# Mutating a nanobody against a Ferrimonas S30EA protein

The binder covered a patch of β-strands and neighbouring loops on the sigma 54 modulation protein/ribosomal protein S30EA from Ferrimonas. All structures and binding effects described here were computed, and none were measured.

Target: MRIEITSKPVSVTDSIRHRVHAKFDKLARHDVPLLNPHVMIDKEGQEYQVEATVAVPSGQLVATGQHQDMHVAINQMGQKLERQLVKLAAKETARRHDRTNQVAAEADEAIEAAEDAA

Starting nanobody (VHH): QVQLQESGGGLVQPGGSLRLSCSASGSSFIPFLMGWYRQALGKQRELVANINSSGIPGYIDSVKGRFTISRDNAKNMVYLQMNSLKPEDTAVYFCNAFNPRGSFRGPRGSYWGQGTQVTVSS

Co-folded model of the target and the binder:
């Protein structure tokens, strides 16, 4: 999976690339298309901020991690994103039994997930 | 705030081509993830293609090799070139701009256009 990684404060090492790719490879197993994953790494004071965004069929997912250890921040981001994917996969299964338009529900869920990630 | 306006939809025969355009106004979209979604009658909206701020495209499998997304940051335009069109491509196509940071006049979130109808029929 191609993942764009942007880091303003540090060079993106092979170790960072490997950990980010491993997280997204695990996420891809949830059988939800993931288009144009982007991980932004920033540092504010002594803490790294790692933010992932990725397009899924129902919209966008955003997840963040924040920690003075880069690898912990990446793990936090990955765990939050996985929780959102599991939640979306469960909703998609329920929707297949209901033919009503769920666009408003999907929008509310995406907003809720973004707030949770903040 | 970003306002999006789609154009270029229409009626086309199977095997034909269309080029959709999305014009962004109100603000620059350069930092945004831009995308095209579609919604067929009686179905949920689905992602078709997107293109990040660096110009890297992504496609769902059913359109890969037939559709090409591109962006012109100087003109605030996003395009979807649709070739080898099939009846199953019939849908309303929506342009989407996603602001991941709220670094601009809007909060973190999505902006949507009104949609343009694409109909592929004999």

Numbering runs sequentially along each chain, not by an antibody scheme. Initially, the binder's CDR2 lay against target Arg2, Glu4, Leu35 and Asn36, while CDR3 reached across Met40, Glu51, Thr53, Gln60 and Val62. Each design was compared with the reference, the best design up to that point. All mutations were in the binder.

## N52D

Asn52, in CDR2, hydrogen-bonded to target Glu4 and Asn36. N52D was predicted to hurt binding badly. No reliable complex emerged. Aspartate keeps asparagine's shape but trades a hydrogen-bond donor for a negative charge, which probably repelled Glu4.

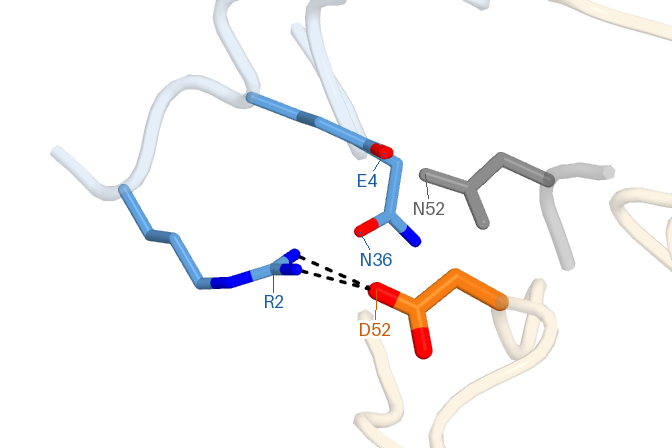
N52D near target Arg2, Glu4 and Asn36, with the old side chain gray, the new one orange and target residues blue. Throughout, dashed lines are the polar contacts of just the one model drawn; the text goes by what most predictions agree on, which may be fewer bonds.

## N50V, I56K, Y59W and R101Y

In CDR2, Asn50 hydrogen-bonded to the target's Leu35 backbone and Asn36, Ile56 lay against Arg2, and Tyr59 grazed Leu35. Arg101, in CDR3, touched target Met40 and paired with Glu51. The variant's predicted affinity was much lower, and its placement was uncertain. Valine cannot make Asn50's side-chain hydrogen bonds, and lysine might repel target Arg2, but neither effect was isolated.

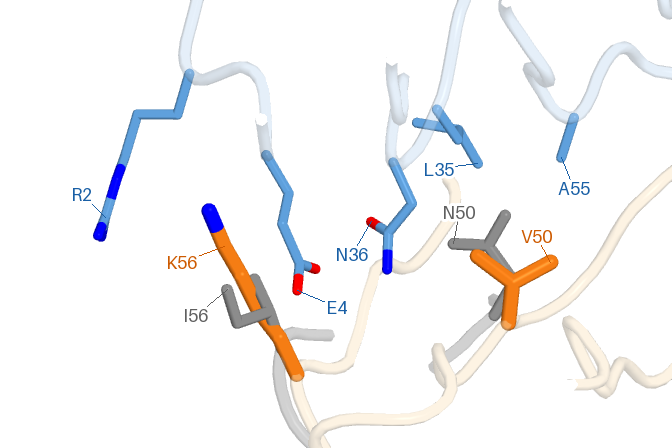
N50V and I56K with target Arg2, Glu4, Leu35, Asn36 and Ala55.

## I56P

Besides resting on target Arg2, Ile56 hydrogen-bonded through its backbone to target Asn36. The I56P variant performed far worse than the reference in the predictions. It found no convincing position on the target. Proline restricts the backbone and lacks an amide hydrogen, so it may have distorted this part of CDR2.

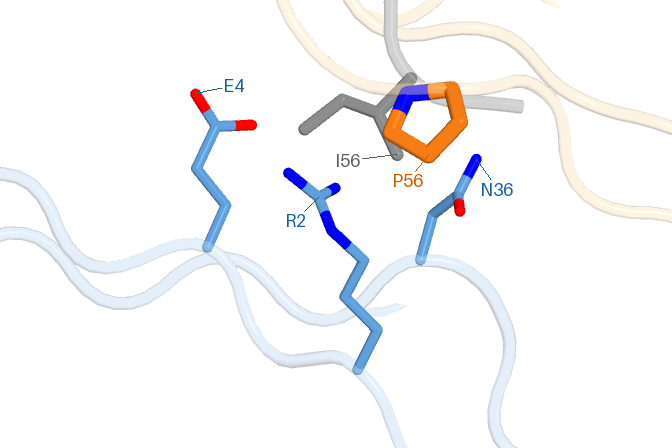
I56P with target Arg2, Glu4 and Asn36.

## R108S

Arg108, in CDR3, formed a salt bridge with target Glu51 and leaned on Val62. R108S helped predicted binding and became the reference. Serine made no lasting contact, but binder Phe104 now lay against target Gln49, Val50 and Glu51. The loop apparently settled differently, perhaps more than repaying the lost salt bridge.

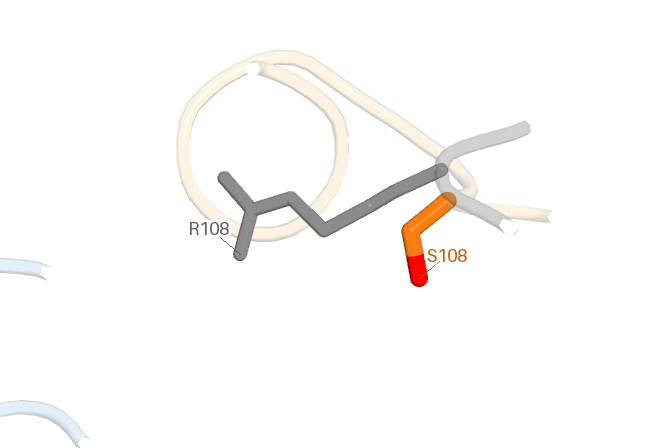
R108S, with the old binder superimposed on the new pose.

## Y59R

Tyr59 sat at the edge of the interface, brushing target Leu35. Y59R lowered predicted affinity. Arginine brushed the same leucine, and binder Asn96 gained a hydrogen bond to target Gln60. These contacts did not explain the decline.

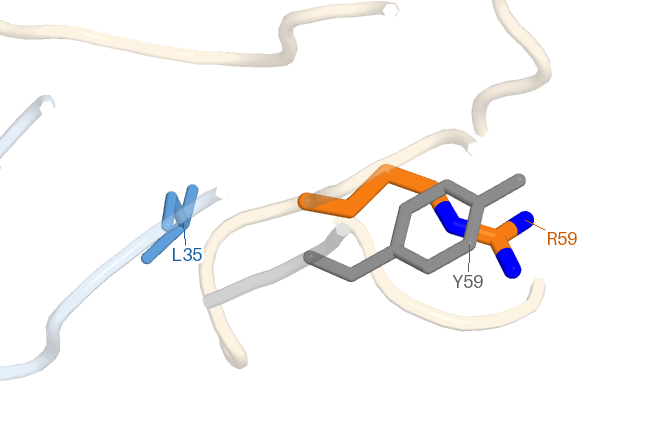
Y59R beside target Leu35.

## N50Y

Asn50 nestled against target Leu35 and Asn36, hydrogen-bonding to both. Against the target, N50Y was predicted to do far worse than the reference. No dependable binding arrangement was found. The large ring probably could neither fit this space nor reproduce the short amide's bonds.

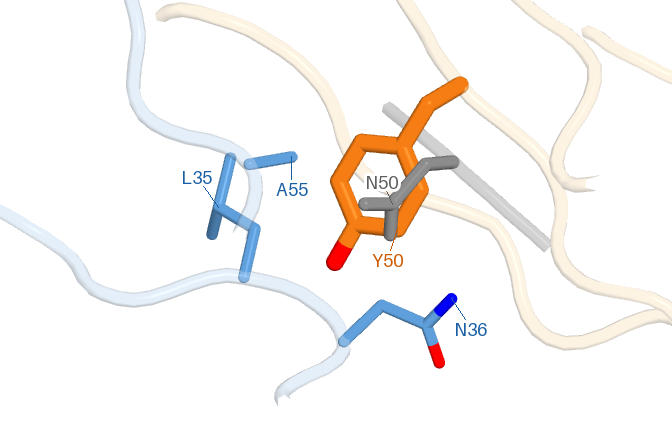
N50Y with target Leu35, Asn36 and Ala55.

## F98L with Ser108 present

Phe98, in CDR3, rested on target Thr53 and Gln60. F98L hurt modelled binding. Leucine kept only Gln60, and the binder shifted: its Leu33 moved from target Asn36 to Gln60, its Leu47 left target Val56, and its Asn50 lost the bond to the Leu35 backbone. A new hydrogen bond from binder Asn96 to target Gln60 did not compensate. The flat ring may have seated the binder better on the strands.

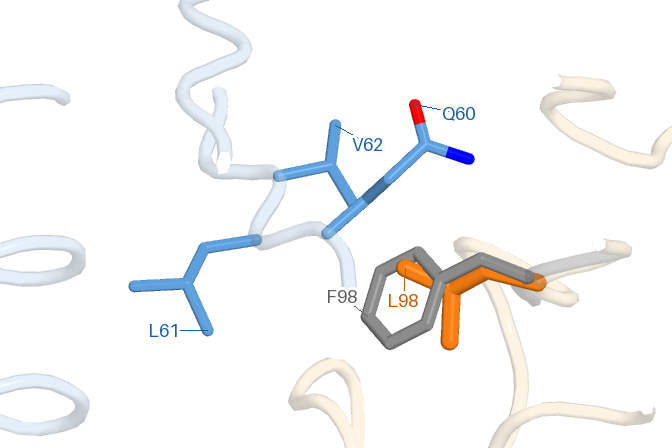
F98L with target Gln60, Leu61 and Val62, the old binder superimposed on the new pose.

## S53T

Ser53, in CDR2, had no persistent target contact. S53T came out as affinity-lowering in the predictions. Threonine grazed target Glu4, binder Asn52 recovered a hydrogen bond to that glutamate, and binder Phe104 left target Val50. These small changes offered no clear explanation.

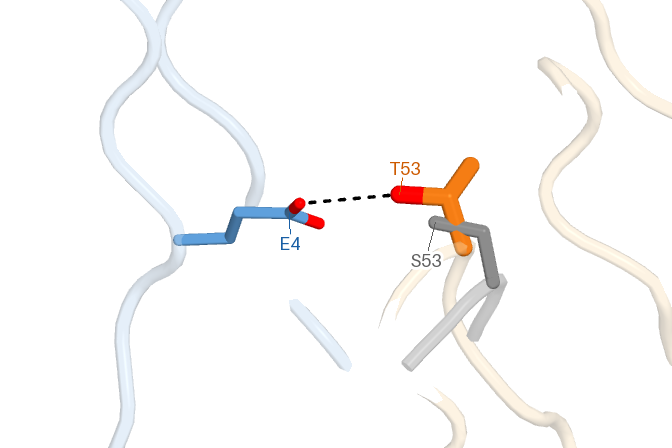
S53T beside target Glu4.

## S53L, G58A, F98G and F104R

Ser53 made no regular contact, and Gly58 skimmed target Leu35 and Asn36. Phe98 covered target Thr53 and Gln60, while Phe104 touched Met40, Gln49, Val50 and Glu51. The variant's computed binding fell far below the reference's, with no trustworthy pose. Removing both aromatic rings plausibly stripped CDR3 of its packing, though the CDR2 mutations could also have contributed.

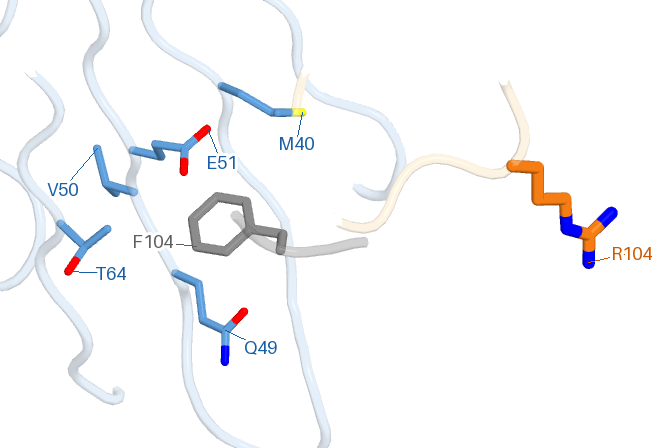
F104R with target Met40, Gln49, Val50, Glu51 and Thr64, the variant superimposed on the reference pose.

## R101L

In this reference, Arg101 lay against target Met40 without its original salt bridge. R101L left predicted binding about the same, and the reference was kept. Leucine also touched Met40, suggesting that a nonpolar chain sufficed. Binder Asn52 gained its bond to target Glu4 and binder Phe104 lost target Val50, just as with S53T, so those shifts were a poor guide to outcome.

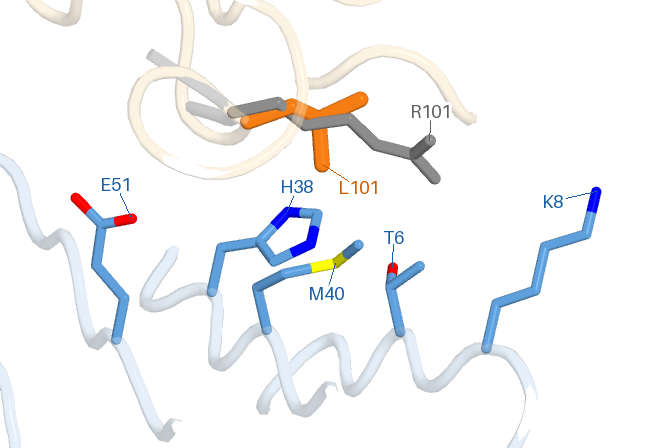
R101L with target Thr6, Lys8, His38, Met40 and Glu51.

## S53D, G102S, S108R and S110N

Ser53, Gly102 and Ser108 had no sustained target contacts, and Ser110 only grazed target Gln60. The variant was predicted to enhance affinity, and it became the reference with all its mutations.

Ser102 hydrogen-bonded to target Glu51, and the restored Arg108 again paired with Glu51 and leaned on Val62. Binder Phe104 lost target Met40 and Val50, Asn110 made no stable contact, and Asp53 sat near the like-charged target Glu4. Engaging Glu51 with both a hydroxyl and a positive charge may have outweighed those costs, but no single mutation could be credited. Since removing Arg108 had helped earlier, its value probably depended on its neighbours.

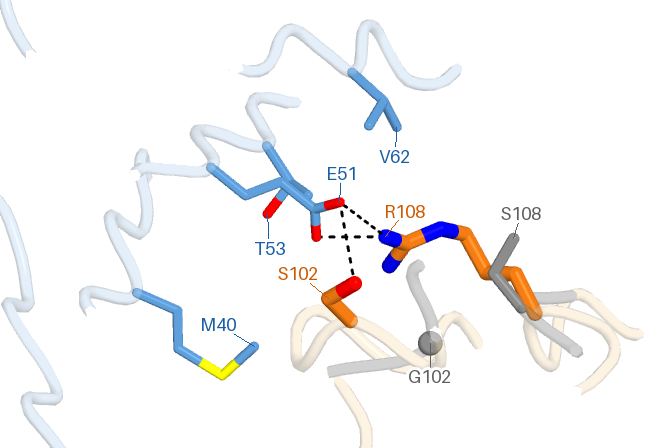
S108R and G102S with target Met40, Glu51, Thr53 and Val62.

## L33Q, D53L, Y59F and R108K

Leu33, in CDR1, rested on target Asn36, Asp53 lay near Glu4, Tyr59 brushed Leu35, and Arg108 engaged Glu51 and Val62. The variant performed far worse than the reference in the modelling. Gln33 only skimmed target Asn36, Ala55 and Gln60, Leu53 made no lasting contact, and Phe59 still brushed Leu35. Lys108 kept Val62 but lost the salt bridge, while binder Phe104 regained target Met40. The missing salt bridge and looser packing at position 33 were plausible causes, though inseparable here.

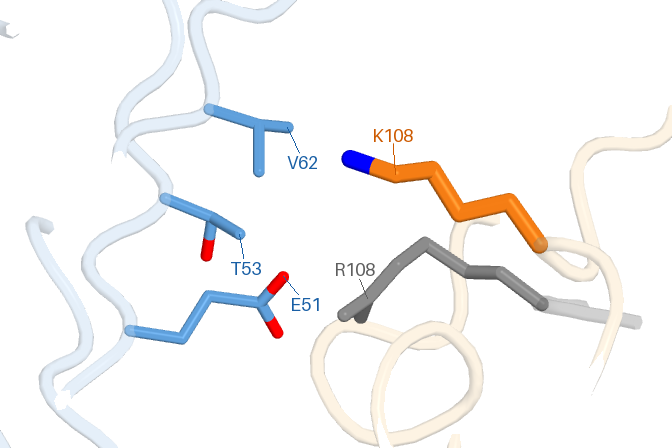
R108K with target Glu51, Thr53 and Val62.

## L33Y, N50P, F98I and P100G

Leu33 and Asn50 met the target's Leu35–Asn36 loop, Phe98 covered Thr53 and Gln60, and Pro100 touched His38. Together, the mutations severely hurt predicted binding. The binder could not be placed with confidence. Proline cannot supply Asn50's hydrogen bonds and glycine may have loosened CDR3, but any of the changes could have mattered.

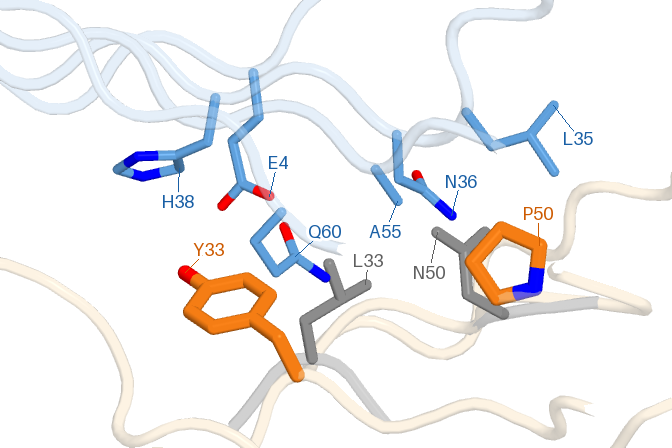
N50P and L33Y with target Glu4, Leu35, Asn36, His38, Ala55 and Gln60, the variant superimposed on the reference pose.

## N99T

Asn99, in CDR3, made no consistent target contact. N99T roughly preserved predicted affinity and was not carried forward. Threonine also stayed clear of the target, but the binder shifted, bringing its Phe32 onto target Glu4 and His38 and its Arg101 into a salt bridge with Glu51. The added contacts brought no evident benefit.

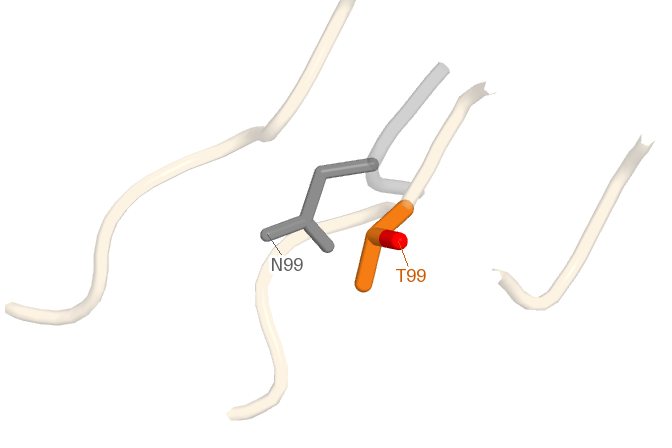
Close-up of N99T.

## I51H, F98H, P100Q and R108H

Ile51 grazed target Asn36, Phe98 covered Thr53 and Gln60, Pro100 touched His38, and Arg108 engaged Glu51 and Val62. The variant was predicted to perform far worse than the reference.

Binder His51 still grazed Asn36, and Gln100 hydrogen-bonded to target His38 and the Asn36 backbone. However, His98 lost target Thr53, while His108 left Val62 and held Glu51 by a hydrogen bond and packing instead of a salt bridge. The new polar contacts probably could not replace the lost packing and charge pairing, though individual effects remained unknown.

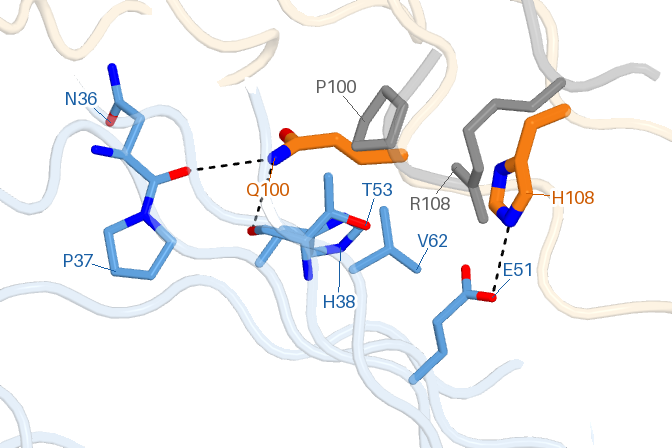
P100Q and R108H with target Asn36, Pro37, His38, Glu51, Thr53 and Val62.

## F98L with Arg108 present

In this reference too, Phe98 rested on target Thr53 and Gln60. Here F98L greatly hurt predicted binding. Leucine retained both contacts, and binder Tyr37 gained a hydrogen bond to the target's Gly59 backbone, so the contacts alone did not explain the loss. Leucine's poorer result in both backgrounds suggested that the ring's breadth and shape mattered.

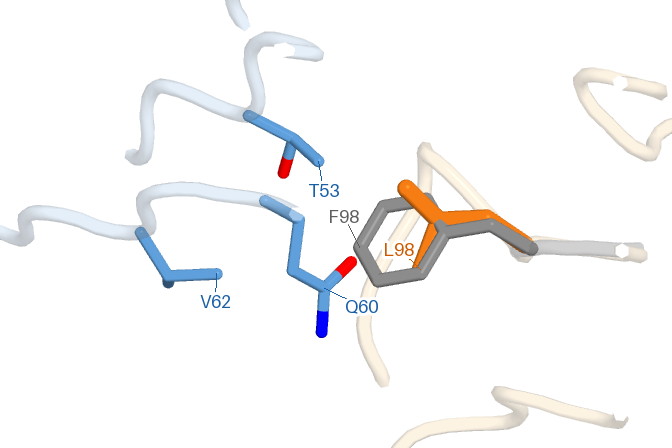
F98L with target Thr53, Gln60 and Val62.

## The best design and what this target wants

The best design differed from the start by S53D, G102S and S110N, with Arg108 removed and later restored. It was predicted to bind far better than the start, although confidence in its interface was only moderate.

Final sequence: QVQLQESGGGLVQPGGSLRLSCSASGSSFIPFLMGWYRQALGKQRELVANINDSGIPGYIDSVKGRFTISRDNAKNMVYLQMNSLKPEDTAVYFCNAFNPRSSFRGPRGNYWGQGTQVTVSS

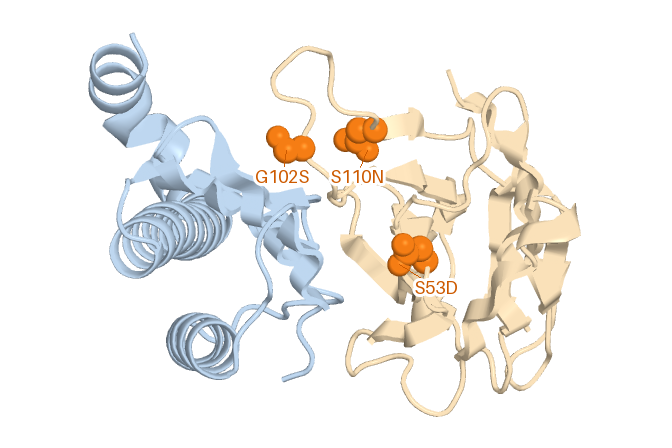
The final complex, with the target pale blue, the binder pale orange and side chains that differ from the start as orange spheres.

Around target Glu4, Leu35 and Asn36, the predictions favored small, neutral amides at binder positions 50 and 52, with Ile56 providing packing on target Arg2 and a backbone bond to Asn36. Binder Leu33 also rested on Asn36. The framework contributed contacts that were never varied: Leu47 on target Leu35 and Ala55 through Pro57, Tyr37 on Gly59, and Gln44 bonded to Arg95.

On the strands, the predictions favored phenylalanine at binder position 98, over target Thr53 and Gln60, with Pro100 beside it on target His38. Target Glu51 was best served by the design pairing Ser102 with Arg108, although that evidence came from combined mutations. Binder positions 99 and 101 tolerated threonine and leucine, respectively.

The predictions argued most strongly against an acid at binder position 52, a bulky ring at 50, proline at 56 and leucine at 98, and less strongly against Thr53 and Arg59 in the binder. They favored keeping the CDR2 hydrogen bonds and the Phe98 ring over simply adding contacts.